# Nanobody substitutions against endoribonuclease L-PSP

The target is endoribonuclease L-PSP from Agaricomycetes.

Target sequence: MASVQKINSDENPKHTHILSHATKVPGLIFLSGQTPVGQDGKVVAGGIKEHTAQCITNLGNVLKAAGSSWENVVKVNVYLKNMDDFGSMNEVYEKLLPAPKPARTCIQAAKLPNDVDVEIEAIAAY

Starting nanobody, numbered sequentially along the chain: EVQLVESGGGLVQAGGSLRLSCVASGIIDSDDALAWYRQPPGNERDWVATILNGGSVYADSVKGRFTVSRDNAKNTLYLQMNSLEPEDTATYYCWDRNKSIWGQGTLVTVSS

Predicted structure:
Amino acid sequence: MASVQKINSDENPKHTHILSHATKVPGLIFLSGQTPVGQDGKVVAGGIKEHTAQCITNLGNVLKAAGSSWENVVKVNVYLKNMDDFGSMNEVYEKLLPAPKPARTCIQAAKLPNDVDVEIEAIAAY
Amino acid sequence: EVQLVESGGGLVQAGGSLRLSCVASGIIDSDDALAWYRQPPGNERDWVATILNGGSVYADSVKGRFTVSRDNAKNTLYLQMNSLEPEDTATYYCWDRNKSIWGQGTLVTVSS
């Protein structure tokens, strides 16, 4: 049977009644999607660029708690409320993620939790 | 516990420059996302810039005029503001995005 660890970062809001921030198995870490909330659980002020930066920061917190880093991320899924935000999201994504970039999918979702404009999830190695 | 203190604000003529500093009272993790926000009089806080992983991103209203940087040895975040306009008048706050810690702010007034 595969070993499974449930990981949560103290730097992000926890919802342990329904999810862990990440699950870690041999070789891989699966991260829950992060919305652009701060530590208090509220969406940070601003638009898509600030919200993208916050999602990236929140995933970074979970990666650190799981013993990994952005350099070890192998796949990212980006979910946008509105694909018109693709360019602005990419501007932030390009500058804030280390090169070389992981594999990625980006889609427009019908609706995201709390009607946010962006949610990002990742899979990492370690 | 880390506390953030901004300085370098003041009165400046339009077209001028200022450099703001934000000094942490403790050690900031070198991988924390640090940001500048500003609150114009009578308005809500607006995002200005974020620095993370050696990259910097800016709000459209300041792109090309403002530069964010950090000096980890001095636990200091900087905001270099060039070509200032009257609409840049605001109280400027620094913020550790990972820890949700705000500074107290420093006032910048740009007169025409």

All structures and binding effects here are computed, not measured.

## L52→S

What does L52→S do to the bound state? It is predicted to destabilise it greatly. The binder's L52, in CDR2, rests against target L96. Serine is short and polar, so it probably cannot replace that hydrophobic contact, and the mutant has no reliable pose on the target.

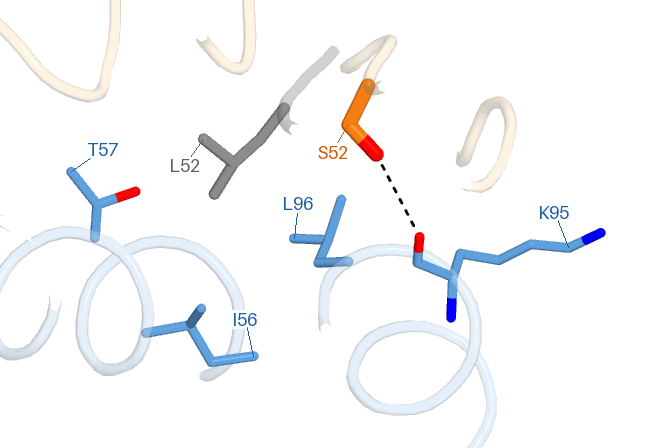
L52→S near target I56, T57, K95 and L96, with the old side chain gray, the new one orange and target residues blue. Each close-up shows one of several predicted models, with close polar atoms joined by dashes; only those that persist from model to model count as bonds in the text.

## D31→L and G55→K

Do D31→L and G55→K together damage binding? They do; predicted binding suffers badly. In the binder, D31 of CDR1 only grazes target K64, and G55 of CDR2 grazes target K95 and L96. The mutant cannot be placed with confidence. The new lysine might repel target K95, but neither substitution can be blamed individually.

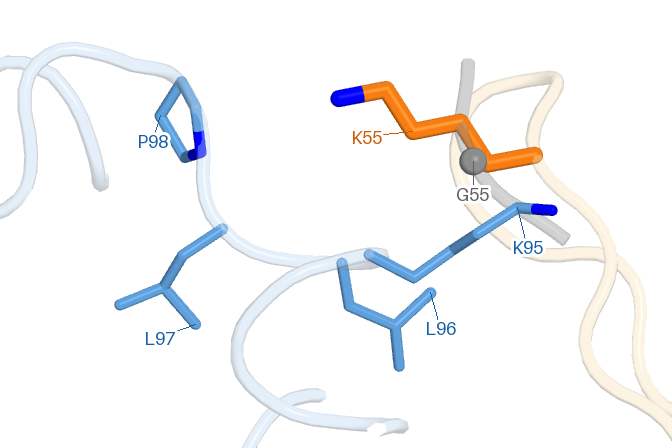
G55→K near target K95, L96, L97 and P98.

## L52→K

If we swap in L52→K, does the binder hold on any differently? Yes, its modelled hold is far weaker, and no dependable pose emerges. Lysine has the length that serine lacks, yet it fares badly too. This suggests that target L96 needs a hydrophobic partner, and that reach alone is not enough.

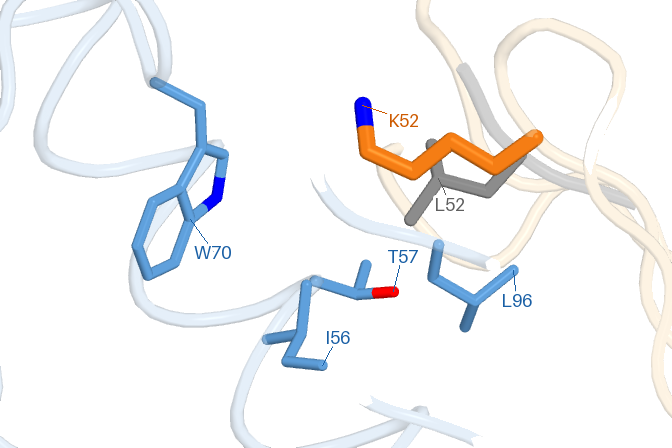
L52→K beside target I56, T57, W70 and L96.

## G55→S and R97→P

What is the verdict on G55→S with R97→P? Strongly detrimental, by prediction. The binder's R97, in CDR3, hydrogen-bonds to target Q54 and lies against Q54 and T57. Proline cannot donate that bond, while serine adds bulk near target K95 and L96. With the mutant's pose uncertain, either could be responsible.

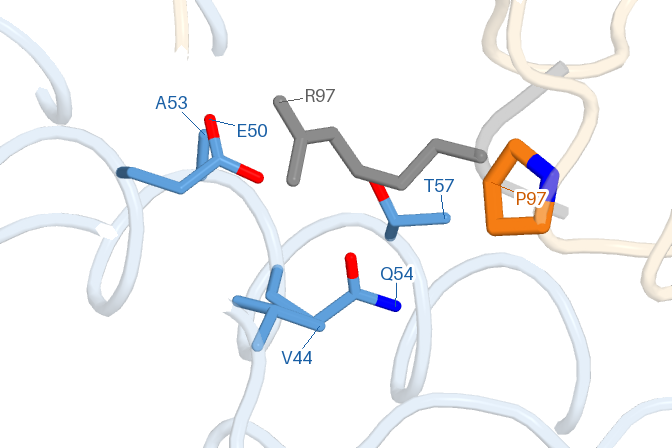
R97→P among target V44, E50, A53, Q54 and T57.

## Y58→D

Does Y58→D help or hurt? Neither; computed binding is about the same, and the starting design remains the incumbent. The binder's Y58, in CDR2, just brushes target K49. The aspartate hydrogen-bonds to K49 through its own backbone but brings negative charge close to target E91. The two effects may cancel.

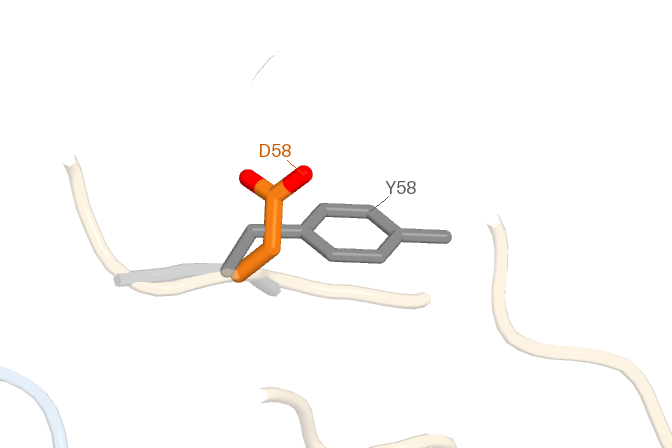
Y58→D, with no target residue near enough to draw.

## L52→P

How would you characterise the impact of L52→P? The modelled complex is severely destabilised, with no trustworthy pose. Proline is nonpolar, but its compact ring probably cannot cover target L96 as leucine does, and it may distort CDR2. Like serine and lysine, it lacks leucine's branched hydrophobic end.

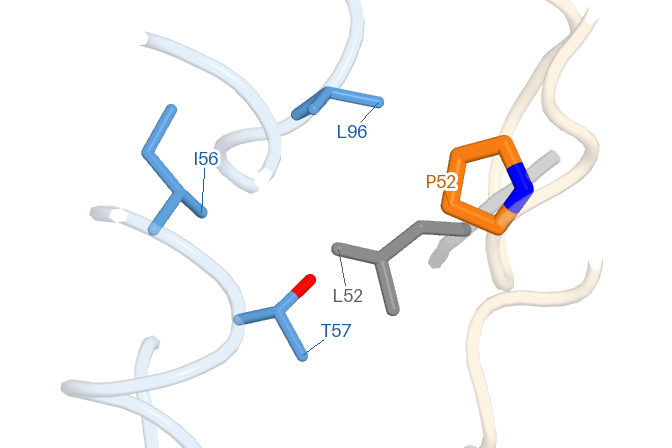
L52→P beside target I56, T57 and L96.

## A33→Y and N98→T

Is binding damaged by A33→Y with N98→T? It is, and the predicted loss is large. The binder's A33, in CDR1, sits against target T57, and its N98, in CDR3, hydrogen-bonds to target N61. Tyrosine may be too bulky, or threonine may miss the bond. The mutant's placement is unresolved, and the two effects cannot be separated.

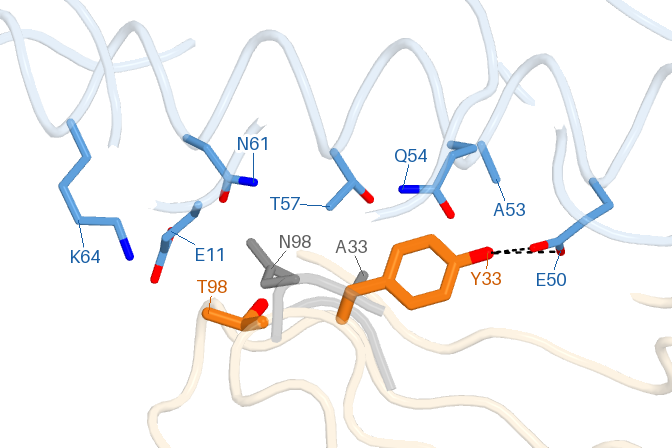
A33→Y and N98→T, with target residues including Q54, T57 and N61.

## R97→P

With R97→P alone, does the binder's grip change? Yes, it is predicted to loosen greatly, and no credible pose is found. Proline is therefore enough to do harm without G55→S. The likely causes are the loss of arginine's contacts with target Q54 and T57 and a constrained CDR3 backbone.

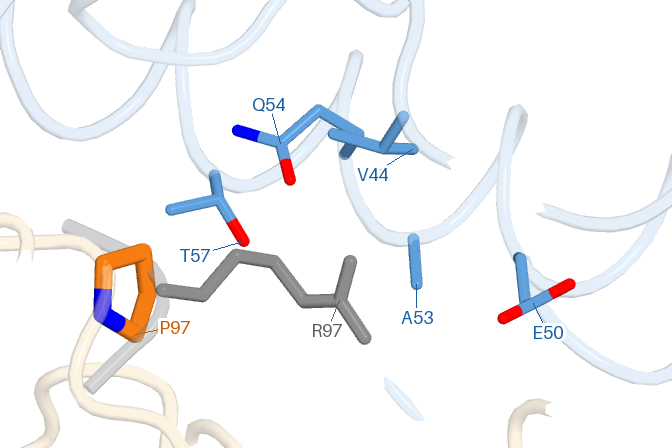
R97→P laid onto the earlier design's pose, near target V44, E50, A53, Q54 and T57.

## R97→K

And the verdict on R97→K? Beneficial for predicted binding. Lysine keeps arginine's hydrogen bond to target Q54 and its packing against Q54 and T57. It also meets target A53 and bonds to Q54 through its own backbone, while the binder's N98 settles against target N61. The slimmer side chain may seat CDR3 more closely. This mutant becomes the incumbent.

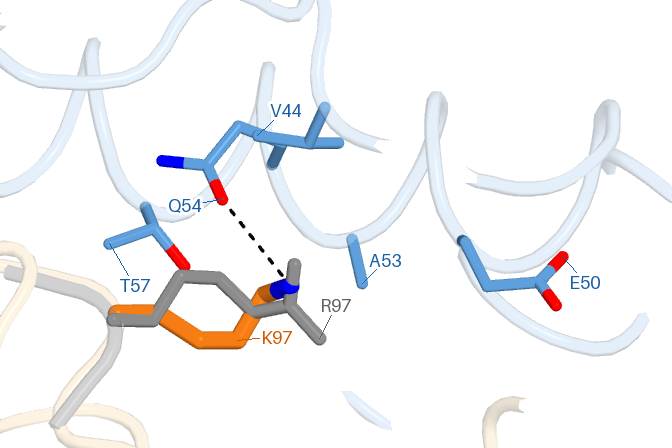
R97→K among target V44, E50, A53, Q54 and T57.

## S56→T and V57→I

Do S56→T and V57→I help or hurt? They help, according to the prediction, and both CDR2 substitutions join the incumbent. Binder position 56 only skims target K95 and L96, before and after. The binder's V57 lies against target V92, K95 and L96, whereas isoleucine keeps only V92. These contacts do not explain the gain, and neither substitution can claim it alone.

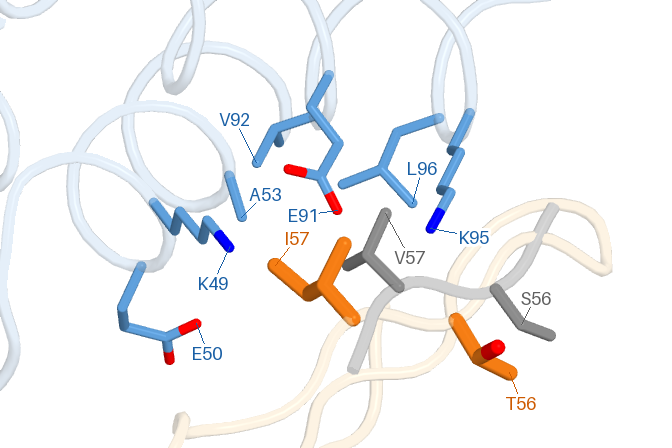
S56→T and V57→I, with target residues including V92, K95 and L96.

## N98→E

How does N98→E affect the bound state? It is computed to be much less stable. The binder's N98 nestles against target T57 and N61, bonding to N61 through both backbone and side chain. Glutamate keeps the packing and gains a salt bridge to target K64, but it loses those hydrogen bonds and approaches the negative target E11. These costs apparently outweigh the new bridge.

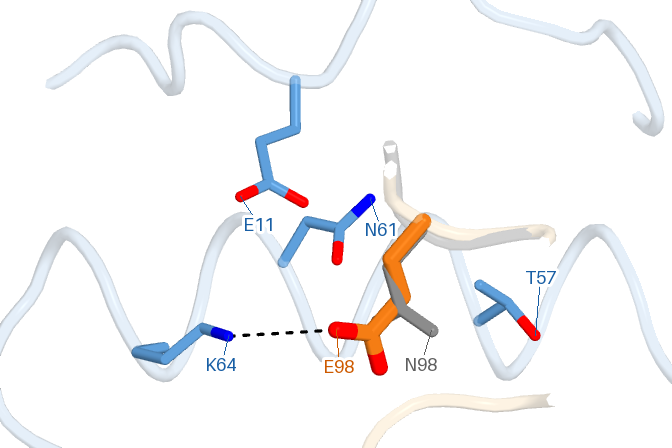
N98→E near target E11, T57, N61 and K64.

## A33→G

Does A33→G damage binding? It doesn't; predicted binding improves greatly. The binder's A33 touches target T57, while glycine makes no steady contact. The gains appear elsewhere: binder L52 now reaches target I56 and T57, and binder W95 meets target Q54.

Removing the methyl group plausibly lets the surfaces come closer. That would fit the poor result with tyrosine here, although that mutant also carries N98→T. A33→G is carried forward.

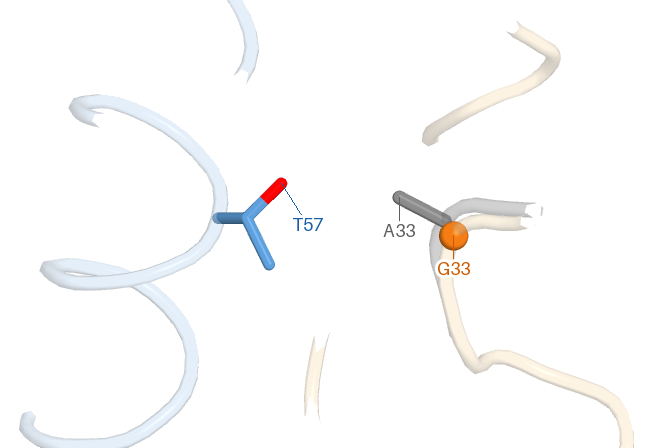
A33→G beside target T57.

## D29→E

If we swap in D29→E, is the hold any different? Not really; it is predicted to be much as before, so the incumbent stays. Either acid at this CDR1 position forms a salt bridge with target K64. Glutamate avoids aspartate's closeness to the like-charged target E11, and binder D31 gains a bridge to K64. Such charge pairs may add little if water competes for them.

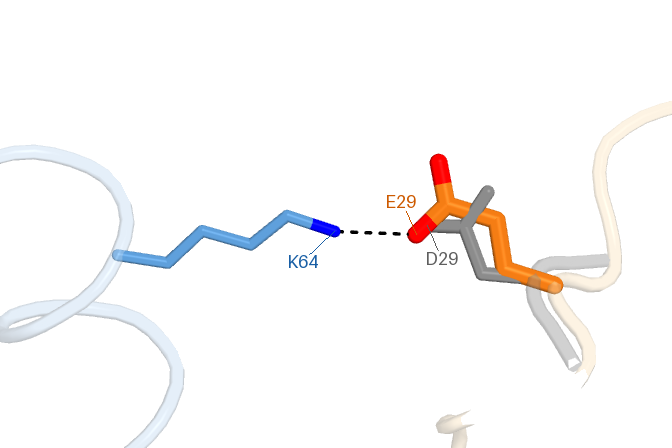
D29→E beside target K64.

## T50→H

What is your verdict on T50→H? Highly detrimental to modelled binding. The binder's T50, in CDR2, hydrogen-bonds to target E50. Histidine can also form hydrogen bonds, but its ring may not fit where the small hydroxyl does. The mutant has no reliable pose in which to check this.

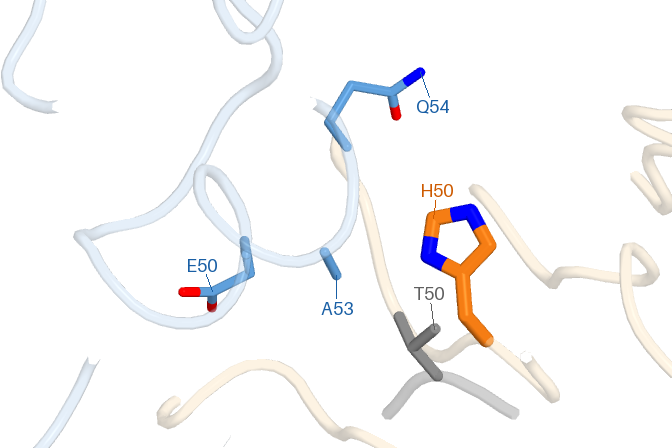
T50→H near target E50, A53 and Q54.

## N98→S

Does N98→S help or hurt? It hurts predicted binding considerably. Serine keeps a hydrogen bond to target N61 but loses asparagine's backbone bond and its packing against target T57 and N61. Binder D32 gains a salt bridge to target K64, though near the like-charged E11. Together with N98→E, this suggests that the position needs both packing and hydrogen bonding.

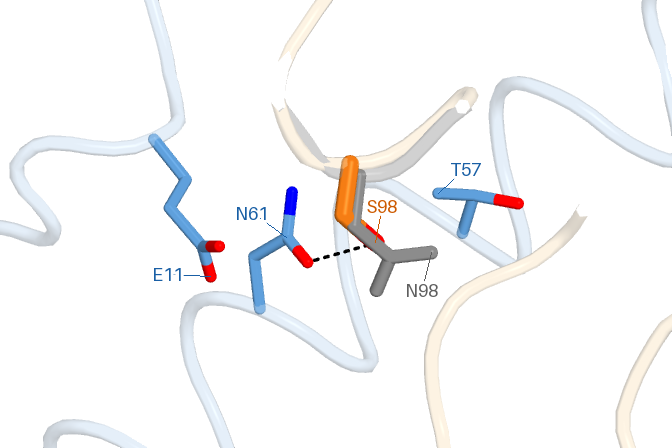
N98→S near target E11, T57 and N61.

## G55→S

What is the impact of G55→S alone on the bound state? A large predicted destabilisation. Where glycine lightly touches target K95 and L96, serine presses against K95 and hydrogen-bonds to its backbone. Binder K63 is also no longer close to that positive charge, but binder L52 loses contact with target I56 and T57. The new bond may hold CDR2 away from more valuable packing.

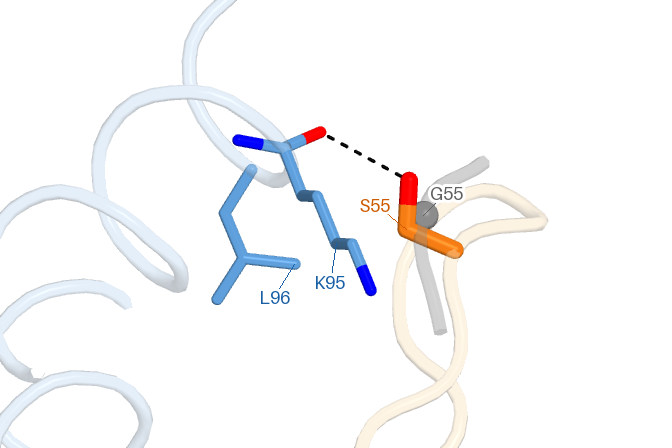
G55→S beside target K95 and L96.

## D31→Y

Would you expect D31→Y to damage binding? It does; computed binding falls sharply, and the pose becomes uncertain. The incumbent's D31 has no steady target contact, so the contacts offer no explanation. Aspartate may support the shape of CDR1, or tyrosine may simply be too large.

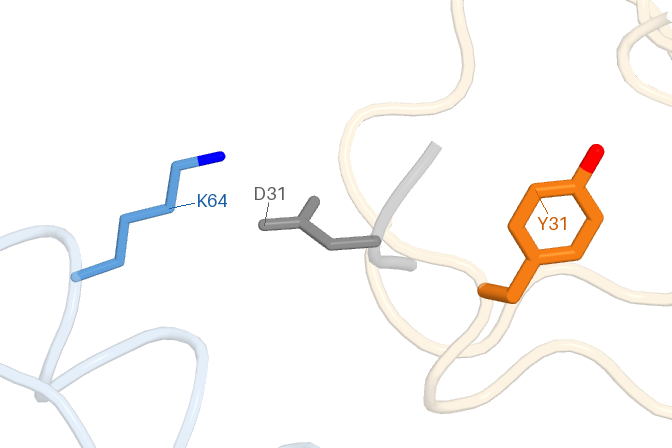
D31→Y laid onto the earlier design's pose, near target K64.

## K97→R

If K97→R restores the original residue, does the binder hold on differently? Yes, its predicted hold is far weaker. Arginine retains lysine's salt bridge to target E50, hydrogen bonds to Q54 and contact with A53 and T57. It adds a bond to target T57 but stops packing against Q54.

Elsewhere, binder D31 bridges to target K64, binder I57 touches target K95, and binder D32 nears the like-charged target E11. Lysine now wins in both backgrounds, probably through overall fit, since the contact changes are mixed.

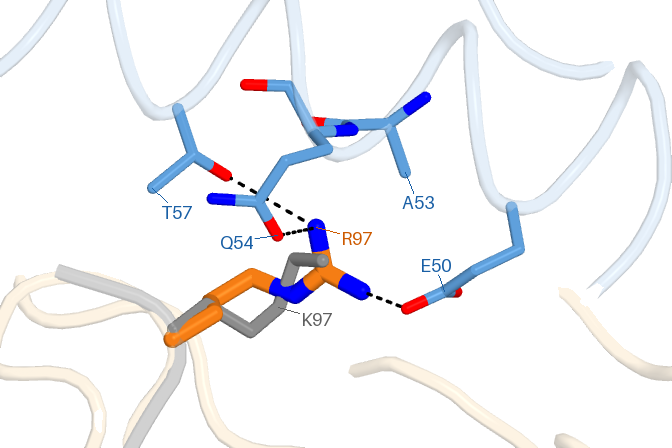
K97→R among target E50, A53, Q54 and T57.

## What this target wants from a binder

The best design carries A33→G, S56→T, V57→I and R97→K, and is predicted to bind far better than the start.

Final sequence: EVQLVESGGGLVQAGGSLRLSCVASGIIDSDDGLAWYRQPPGNERDWVATILNGGTIYADSVKGRFTVSRDNAKNTLYLQMNSLEPEDTATYYCWDKNKSIWGQGTLVTVSS

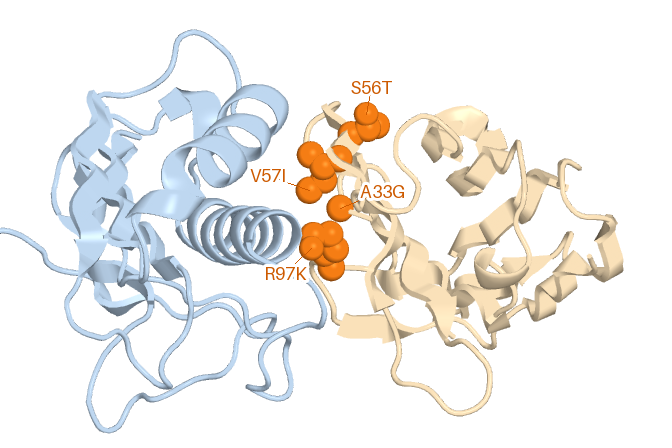
The final complex, with the target pale blue, the binder pale orange and side chains that differ from the start as orange spheres.

The predictions favor a close fit against the target's helical stretch from K49 to K64. In CDR3, they favor lysine at 97 against target E50, A53, Q54 and T57, and asparagine at 98 to pack and hydrogen-bond at target N61. In CDR2, they favor hydrophobic leucine at 52 against target I56, T57 and L96, and the small hydroxyl of threonine at 50 for target E50. Glycines at binder positions 33 and 55 appear to leave room for this fit. The binder's T56 and I57 are supported only as a pair.

The modelled interface also uses positions that no mutant tests. Framework Y37 and W47 hydrogen-bond to target E50, and framework D60 and K63 form salt bridges with target K49 and E91, respectively. In the binder's loops, N53 bonds to the backbone of target L96, W95 lies against target V44 and Q54, K99 pairs with target E11, and S100 meets target Q39.

The predictions argue against serine, lysine or proline at binder position 52, proline or arginine at 97, glutamate or serine at 98, and added bulk at 31, 50 or 55. They do not reward a new salt bridge or hydrogen bond that comes at the expense of the fit around target Q54, T57 and N61.